# A nanobody against a DUF6664 family protein

The starting design is a 124-residue nanobody, modelled lying across a mostly helical face of a DUF6664 family protein from Eubacteriales. All structures and effects on binding described here are a prediction model's estimates, and none has been measured.

Target sequence, possibly a single domain: MSYSKDSQDFVLNNLVKRVEELFGEIDSDIATNLLHSNEEYSKLYYRLIEIQQQYPAVQKAVDGEGGVSLNKDEHKALIEYLRVYEETDSMERLEAYFQGHADCMAYLKRISAL

Starting nanobody: QVQLVESGGGLVQAGGSLKVSCAASGRSLSSLDVAWFRQAPGKEREFVSGIYLGDVTLYADSVKGRFTISRDNTKNTVSLQMDSLKPEDTAVYYCAAREYGKRQLTAASSYDYWGQGTQVTVSS

Folding the sequences together gives this model.
Amino acid sequence: MSYSKDSQDFVLNNLVKRVEELFGEIDSDIATNLLHSNEEYSKLYYRLIEIQQQYPAVQKAVDGEGGVSLNKDEHKALIEYLRVYEETDSMERLEAYFQGHADCMAYLKRISAL
Amino acid sequence: QVQLVESGGGLVQAGGSLKVSCAASGRSLSSLDVAWFRQAPGKEREFVSGIYLGDVTLYADSVKGRFTISRDNTKNTVSLQMDSLKPEDTAVYYCAAREYGKRQLTAASSYDYWGQGTQVTVSS
């Protein structure tokens, strides 16, 4: 016996909406887990903060409010910021991808579908 | 939907101390970036202090060494302890919050949730 497609669509749509409403917490938990468990990620994350604290002109440039002038050292620091940001973002996306697989496996086991 | 309510404002003499607190409902502040902004009469709203993922804290140069931001996850509050207050600290203080992942740290436009503000007045 199979359930109607309309019933399955209704249940799925409600679940998706609930996940979307809570995704900010899921996203933050992924970053928190990396911060705790991955030394490379942790160093890069704190480097992003450190760059903006050391170079107020870079902080202003990233904020996007008003005009800024960057000397050679500040420009180099901005380039480092952008590279480090991209790397941490990539690590977070990879972690989220695998977390989705792990969550699916855990769910299937909970409902005895494995 | 996050709702933020500030408290603890008041009148204090120069050199004194005051603590303002921001309570949240609808969402845990531990999963959000939280910042204090202030706006003095006739001036633009300016960043004061923020607390970010990993309990990283940031302060505007004008308040470094005098103000301390902290988070209490059990009460779902963020507080700003203000010591050595000066007349120029007189302003309405706003609590603001945003989702993790934004590049900007101090830009008011990058914060999505705002409280109604609490008045801090420092008499000379």

Residues are numbered sequentially along each chain, without an antibody numbering scheme. In CDR1, Arg27 forms a salt bridge with the target's Glu25. In CDR2, Leu53 and Val56 rest on a largely hydrophobic patch formed by the target's Ala31, Tyr45, Tyr46 and Ile49. In CDR3, Tyr100 hydrogen-bonds to the target's Tyr41 and Glu92, and the loop continues past the target's Tyr85 and Gln52 to Asp63 and Glu65. Each variant is made from and compared with the template, the best design so far.

1. R27N leaves the modelled likelihood of binding about the same. The short, neutral Asn loses the contacts that Arg makes with the target's Gly24 and Glu25, salt bridge included. The pose shifts and CDR3 finds new hydrogen bonds to the target's Tyr45 and Thr88, which may compensate. The template keeps Arg27.

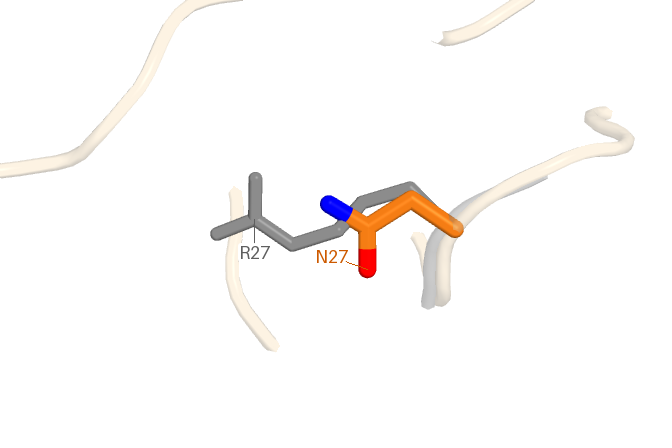
R27N, with the old binder laid onto the new pose and no target residue near enough to draw; close-ups show old side chains in gray, new ones in orange and target residues in blue. These views use one predicted model apiece and draw its polar contacts as dashes; a bond that most other predictions lack is treated as absent in the text.

2. S30E+Y52I is about as likely to bind as the template, by the model. These CDR1 and CDR2 positions are peripheral: Ser30 and Tyr52 only graze the target, Glu30 finds no stable partner, and Ile52 just brushes the target's Ile49. The pose shifts, trading Arg27's salt bridge for more CDR2 contact. Neither substitution is kept.

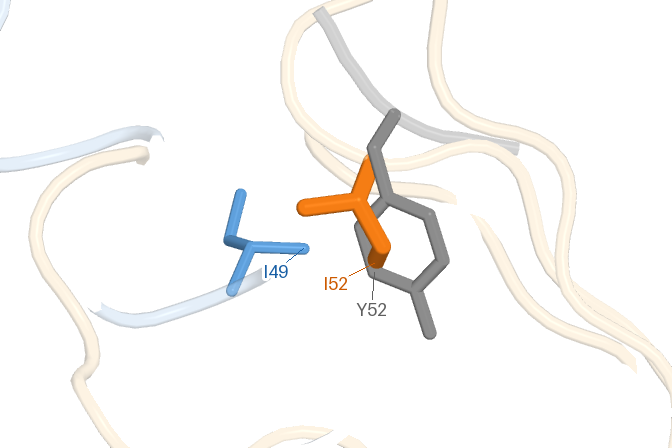
Y52I beside the target's Ile49, with the old binder laid onto the new pose.

3. With S30L+Y100H, the model sees no real change in the chance of binding. Leu30 has no lasting contact. The smaller His100 lies against the target's Ser28, giving up Tyr's hydrogen bonds to the target's Tyr41 and Glu92. New contacts from the binder's Ser31 and Glu99 may offset this. The template stands.

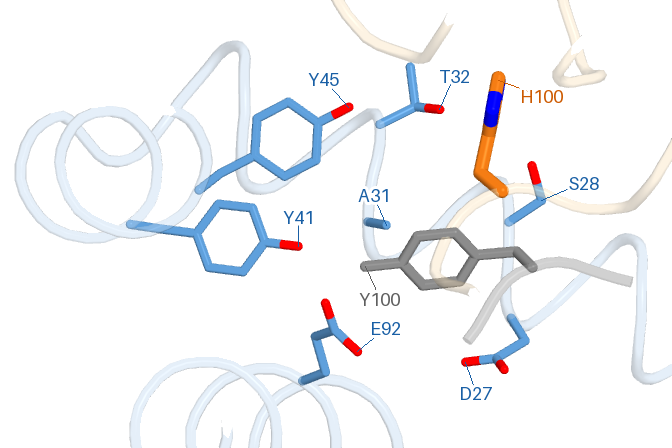
Y100H among target residues including Ser28, Ala31, Tyr41 and Glu92.

4. A107P makes predicted binding neither more nor less likely. Pro sits against the target's Asp63 and Glu65 just as Ala does, so this end of CDR3 apparently accepts a rigid ring without profiting from it. Ala107 stays.

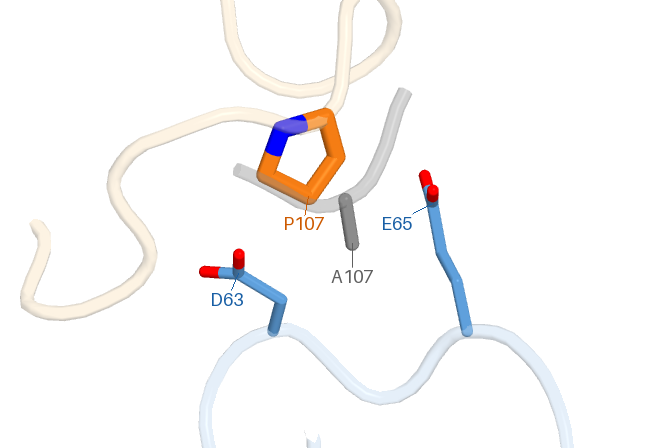
A107P next to the target's Asp63 and Glu65.

5. T57H is less likely to bind, by the model. Thr57 in CDR2 has only a glancing contact with the target's Gln53, and with His the model cannot place the nanobody confidently. That slight original contact does not explain the decline. Thr57 is retained.

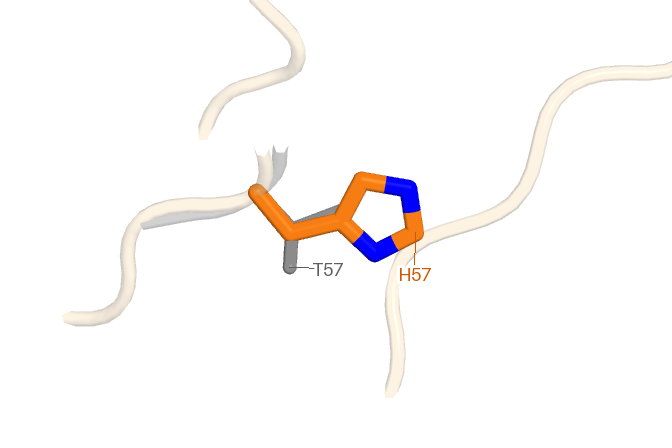
T57H, with the variant laid onto the earlier design's pose and no target residue near enough to draw.

6. L105S makes the design more likely to bind, according to the model. Leu105 in CDR3 leans on the target's Gln52 and hydrogen-bonds through its backbone to the target's Asp63. Ser keeps the backbone bond and adds one from its hydroxyl, a natural partner for a carboxylate. The binder's Lys102 also settles against the target's Tyr85 and Thr88, so the benefit may come partly from reseating the loop. This variant becomes the template.

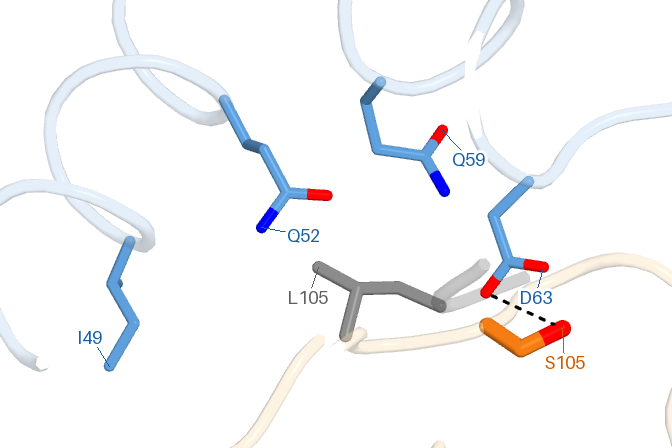
L105S with the target's Ile49, Gln52, Gln59 and Asp63.

7. For Y52I+V56F, the modelled prospect of binding is essentially unchanged. Ile52 is again marginal. Phe56 extends Val's contact with the target's Ile49 to the neighbouring Tyr45 and Tyr46. The patch has room for an aromatic ring, but the wider coverage brings no evident advantage in this pair, and neither substitution is adopted.

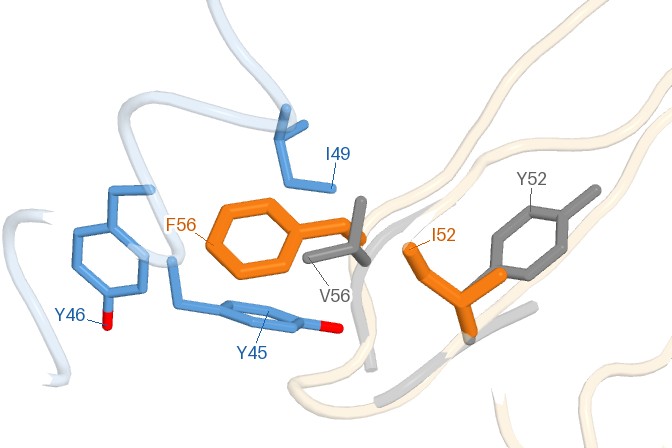
V56F and Y52I against the target's Tyr45, Tyr46 and Ile49.

8. The model finds K102Y less likely to bind. Lys102 in CDR3 lies along the target's Tyr85 and Thr88 and ends in salt bridges with Asp89 and Glu92. Tyr has no positive charge to offer these acids and holds no stable contact, which probably accounts for the decline. Arg103 also loses its salt bridge to the target's Asp63. Lys102 stays.

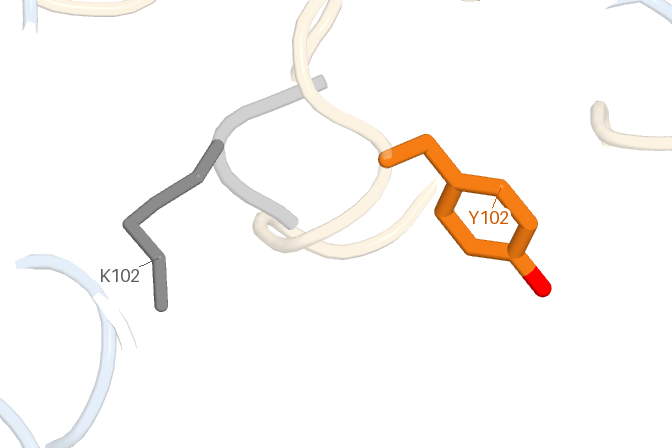
K102Y, with the old binder laid onto the new pose and no target residue near enough to draw.

9. S31G+Q104I comes out level with the template in predicted likelihood of binding. Gly31 gives up Ser's contact with the target's Glu25. In CDR3, Ile104 replaces Gln's side-chain hydrogen bond to the target's Gln52 with a backbone one, keeps the backbone bond to Gln59 and adds hydrophobic contact with Ile49. Gains and losses seem to balance, and the pair is set aside.

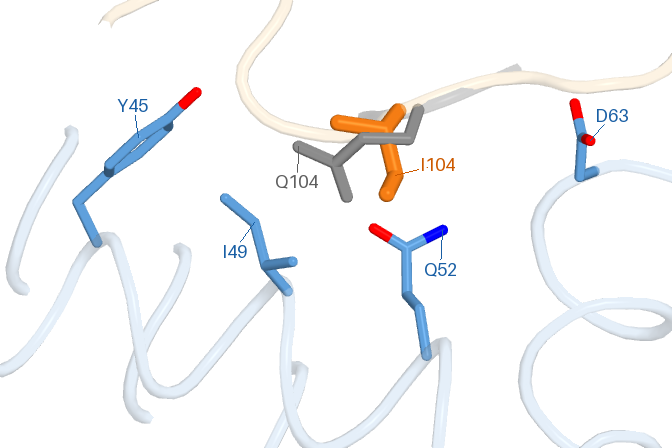
Q104I with the target's Tyr45, Ile49, Gln52 and Asp63.

10. G54A+R103H is no more or less likely to bind, by the model. Ala54 in CDR2 skims the target's Leu35 and Tyr46, as Gly does. Arg103 lies against the target's Tyr81 and Tyr85 and forms a salt bridge with Asp63, whereas His touches Val62 and hydrogen-bonds to Asp63. The salt bridge therefore looks replaceable. The template is unchanged.

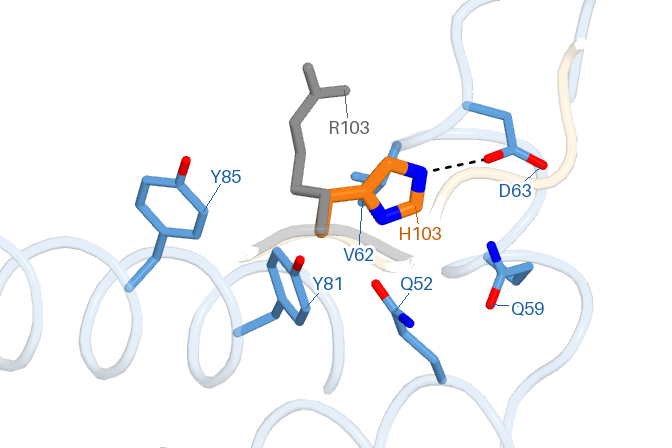
R103H near the target's Val62, Asp63, Tyr81 and Tyr85.

11. R103K has no appreciable effect on the modelled chance of binding. Lys still rests on the target's Asp63 and Tyr85, but loses the salt bridge and the contact with Tyr81. This single substitution is more direct evidence that Arg's particular interactions are dispensable. It is not carried forward.

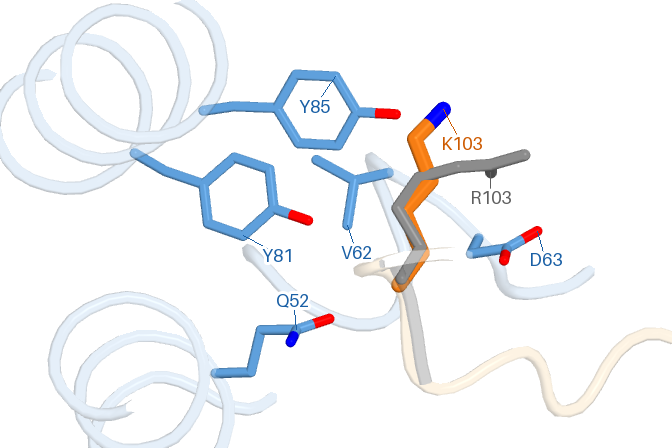
R103K near the target's Asp63, Tyr81 and Tyr85.

12. By the model, L58F+R103I is more likely to bind. In CDR2, Phe58 reaches the target's Gln53, while the template's Leu has no stable contact. Ile103 exchanges Arg's salt bridge and tyrosine contacts for packing against the target's Val62, and still touches Asp63. Nearby, the backbones of Lys102 and Thr106 gain hydrogen bonds to the target's Gln52 and Asp63 respectively. A closer fit of both loops may be responsible, though neither substitution is tested alone. Both enter the template.

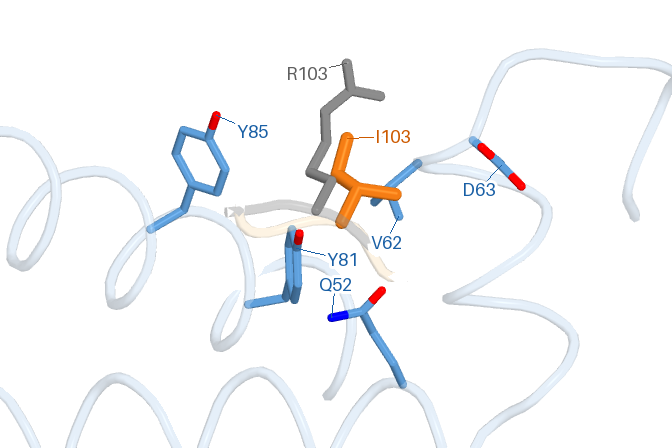
R103I with the target's Gln52, Val62, Asp63, Tyr81 and Tyr85.

13. V56R+Q104G lowers the predicted likelihood of binding. Arg56 hydrogen-bonds to the target's Tyr45 and still touches Ile49, but it loses Tyr46 and brings a charge to a hydrophobic patch. Gly104 loses Gln's packing on the target's Ile49 and Gln52, along with the backbone bonds to Gln52 and Gln59, perhaps because the loop becomes more flexible. Either substitution could be the cause, and both are dropped.

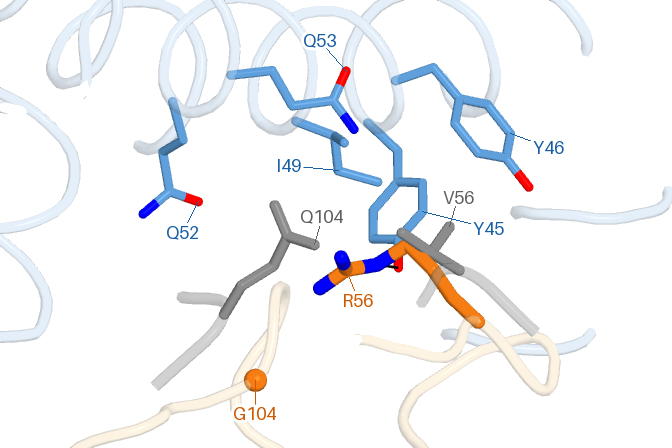
Q104G and V56R around the target's Tyr45, Tyr46, Ile49, Gln52 and Gln53.

14. S105F+T106R raises the likelihood of binding in the model. Phe105 gives up Ser's hydrogen bond to the target's Asp63 and lies against Gln52. Arg106 replaces Thr's hydrogen bonds to that same Asp63 with a salt bridge, and is long enough to rest on the target's Gln59 and hydrogen-bond to Gln52. With Arg pairing with the acid, position 105 may be free to supply packing instead, although the separate contributions are unknown. The pair forms the new template.

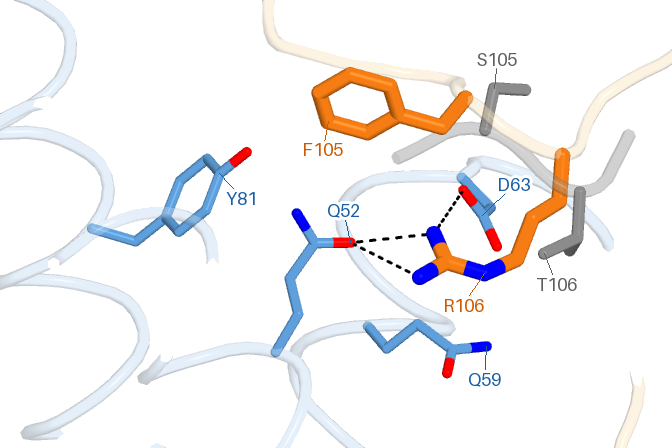
T106R and S105F with the target's Gln52, Gln59, Asp63 and Tyr81.

15. L53I+F105L is predicted to be less likely to bind. Ile53 keeps Leu's packing on the target's Ala31, Leu35 and Tyr45, but loses Thr32 and the backbone hydrogen bond to Tyr45, possibly because it branches closer to the backbone. Leu105 loses Phe's contact with the target's Gln52, and the neighbouring Arg106 loses its salt bridge. The two effects cannot be separated. Leu53 and Phe105 remain.

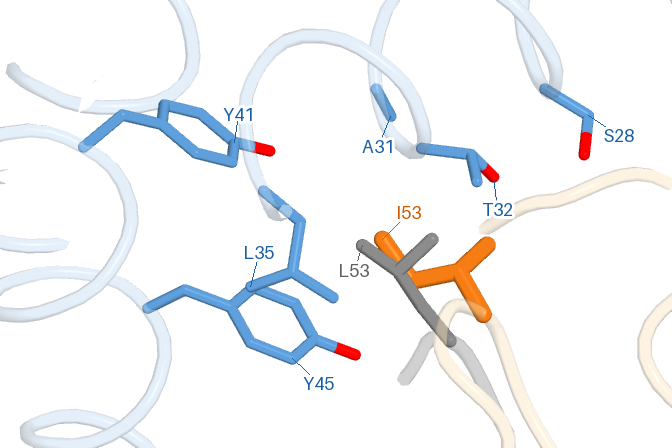
L53I among target residues including Ala31, Thr32, Leu35 and Tyr45.

16. With K102V, binding becomes less likely by the model. In this template, Lys102 runs along the target's Leu48 and Tyr85, hydrogen-bonds to Tyr81 and Thr88, and pairs with Asp89 and Glu92. The short, uncharged Val merely grazes Tyr85. Together with K102Y, this suggests that the site needs both reach and positive charge. The template keeps Lys102.

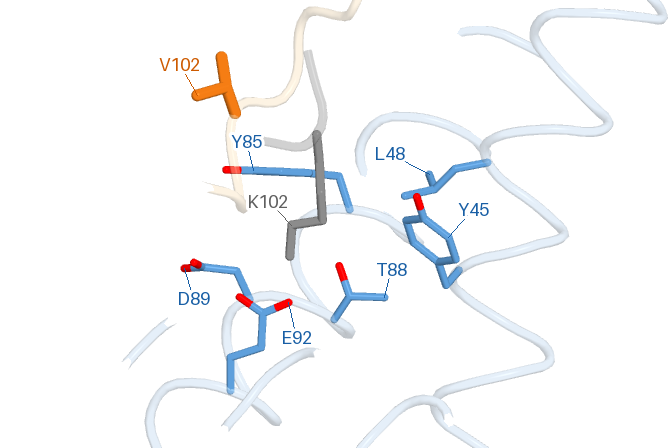
K102V with the target's Tyr45, Leu48, Tyr85, Thr88, Asp89 and Glu92.

17. The model rates L53W far less likely to bind. Trp still touches the target's Thr32 and Leu35, but loses Leu's packing on Ala31 and Tyr45 and the backbone bond to Tyr45. The binder's Tyr100 also parts from the target's Glu92. The indole is probably too bulky for this site and disturbs the adjacent CDR3. Leu53 is retained.

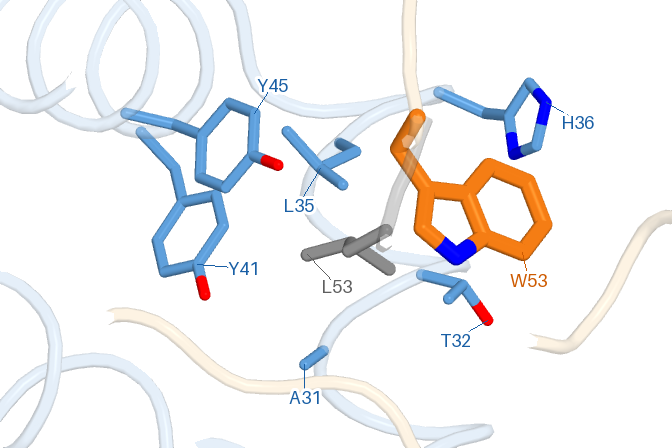
L53W among target residues including Ala31, Thr32, Leu35 and Tyr45.

The best design overall is variant 14, which carries L58F+R103I+S105F+T106R relative to the start. By the model it is far more likely to bind than the starting nanobody, and its interface is predicted with confidence.

Final nanobody: QVQLVESGGGLVQAGGSLKVSCAASGRSLSSLDVAWFRQAPGKEREFVSGIYLGDVTFYADSVKGRFTISRDNTKNTVSLQMDSLKPEDTAVYYCAAREYGKIQFRAASSYDYWGQGTQVTVSS

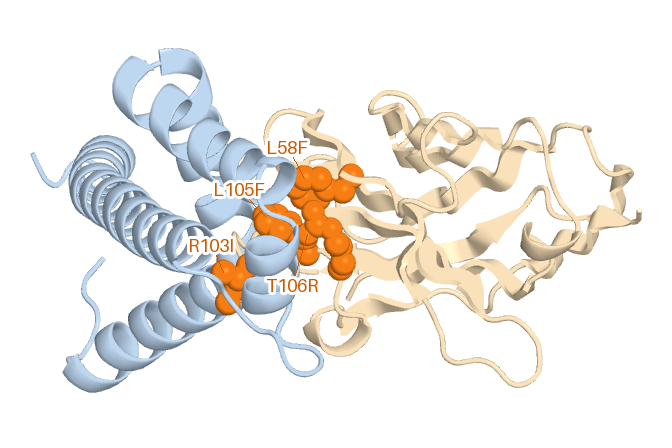
The whole final complex, with the target in pale blue, the binder in pale orange and the side chains that differ from the start as orange spheres.

## What the target wants from a binder

The predictions favor an interface carried by CDR2 and CDR3. In CDR2, they favor Leu53, a medium-sized aliphatic side chain that fits among the target's Ala31, Thr32, Leu35 and Tyr45. Hydrophobic residues at positions 56 and 58, Val and Phe in the final design, cover the target's Tyr46 and Ile49.

In CDR3, the clearest preference is for long, positively charged Lys102, reaching past the target's Tyr85 to Asp89 and Glu92. The target's Asp63 appears to want a polar partner, supplied in the end by Arg106, with Phe105 alongside on the target's Gln52. Position 103 needs no charge and accepts Ile. Tyr100 and Arg27 make polar contacts, but variants that replace them fare about as well, as do those altered at positions 30, 31, 52, 54 and 107.

The predictions argue most strongly against Trp at position 53, and also against His at 57 and the uncharged Tyr or Val at 102. V56R+Q104G and L53I+F105L are disfavored as pairs, with the responsible substitution in each unresolved.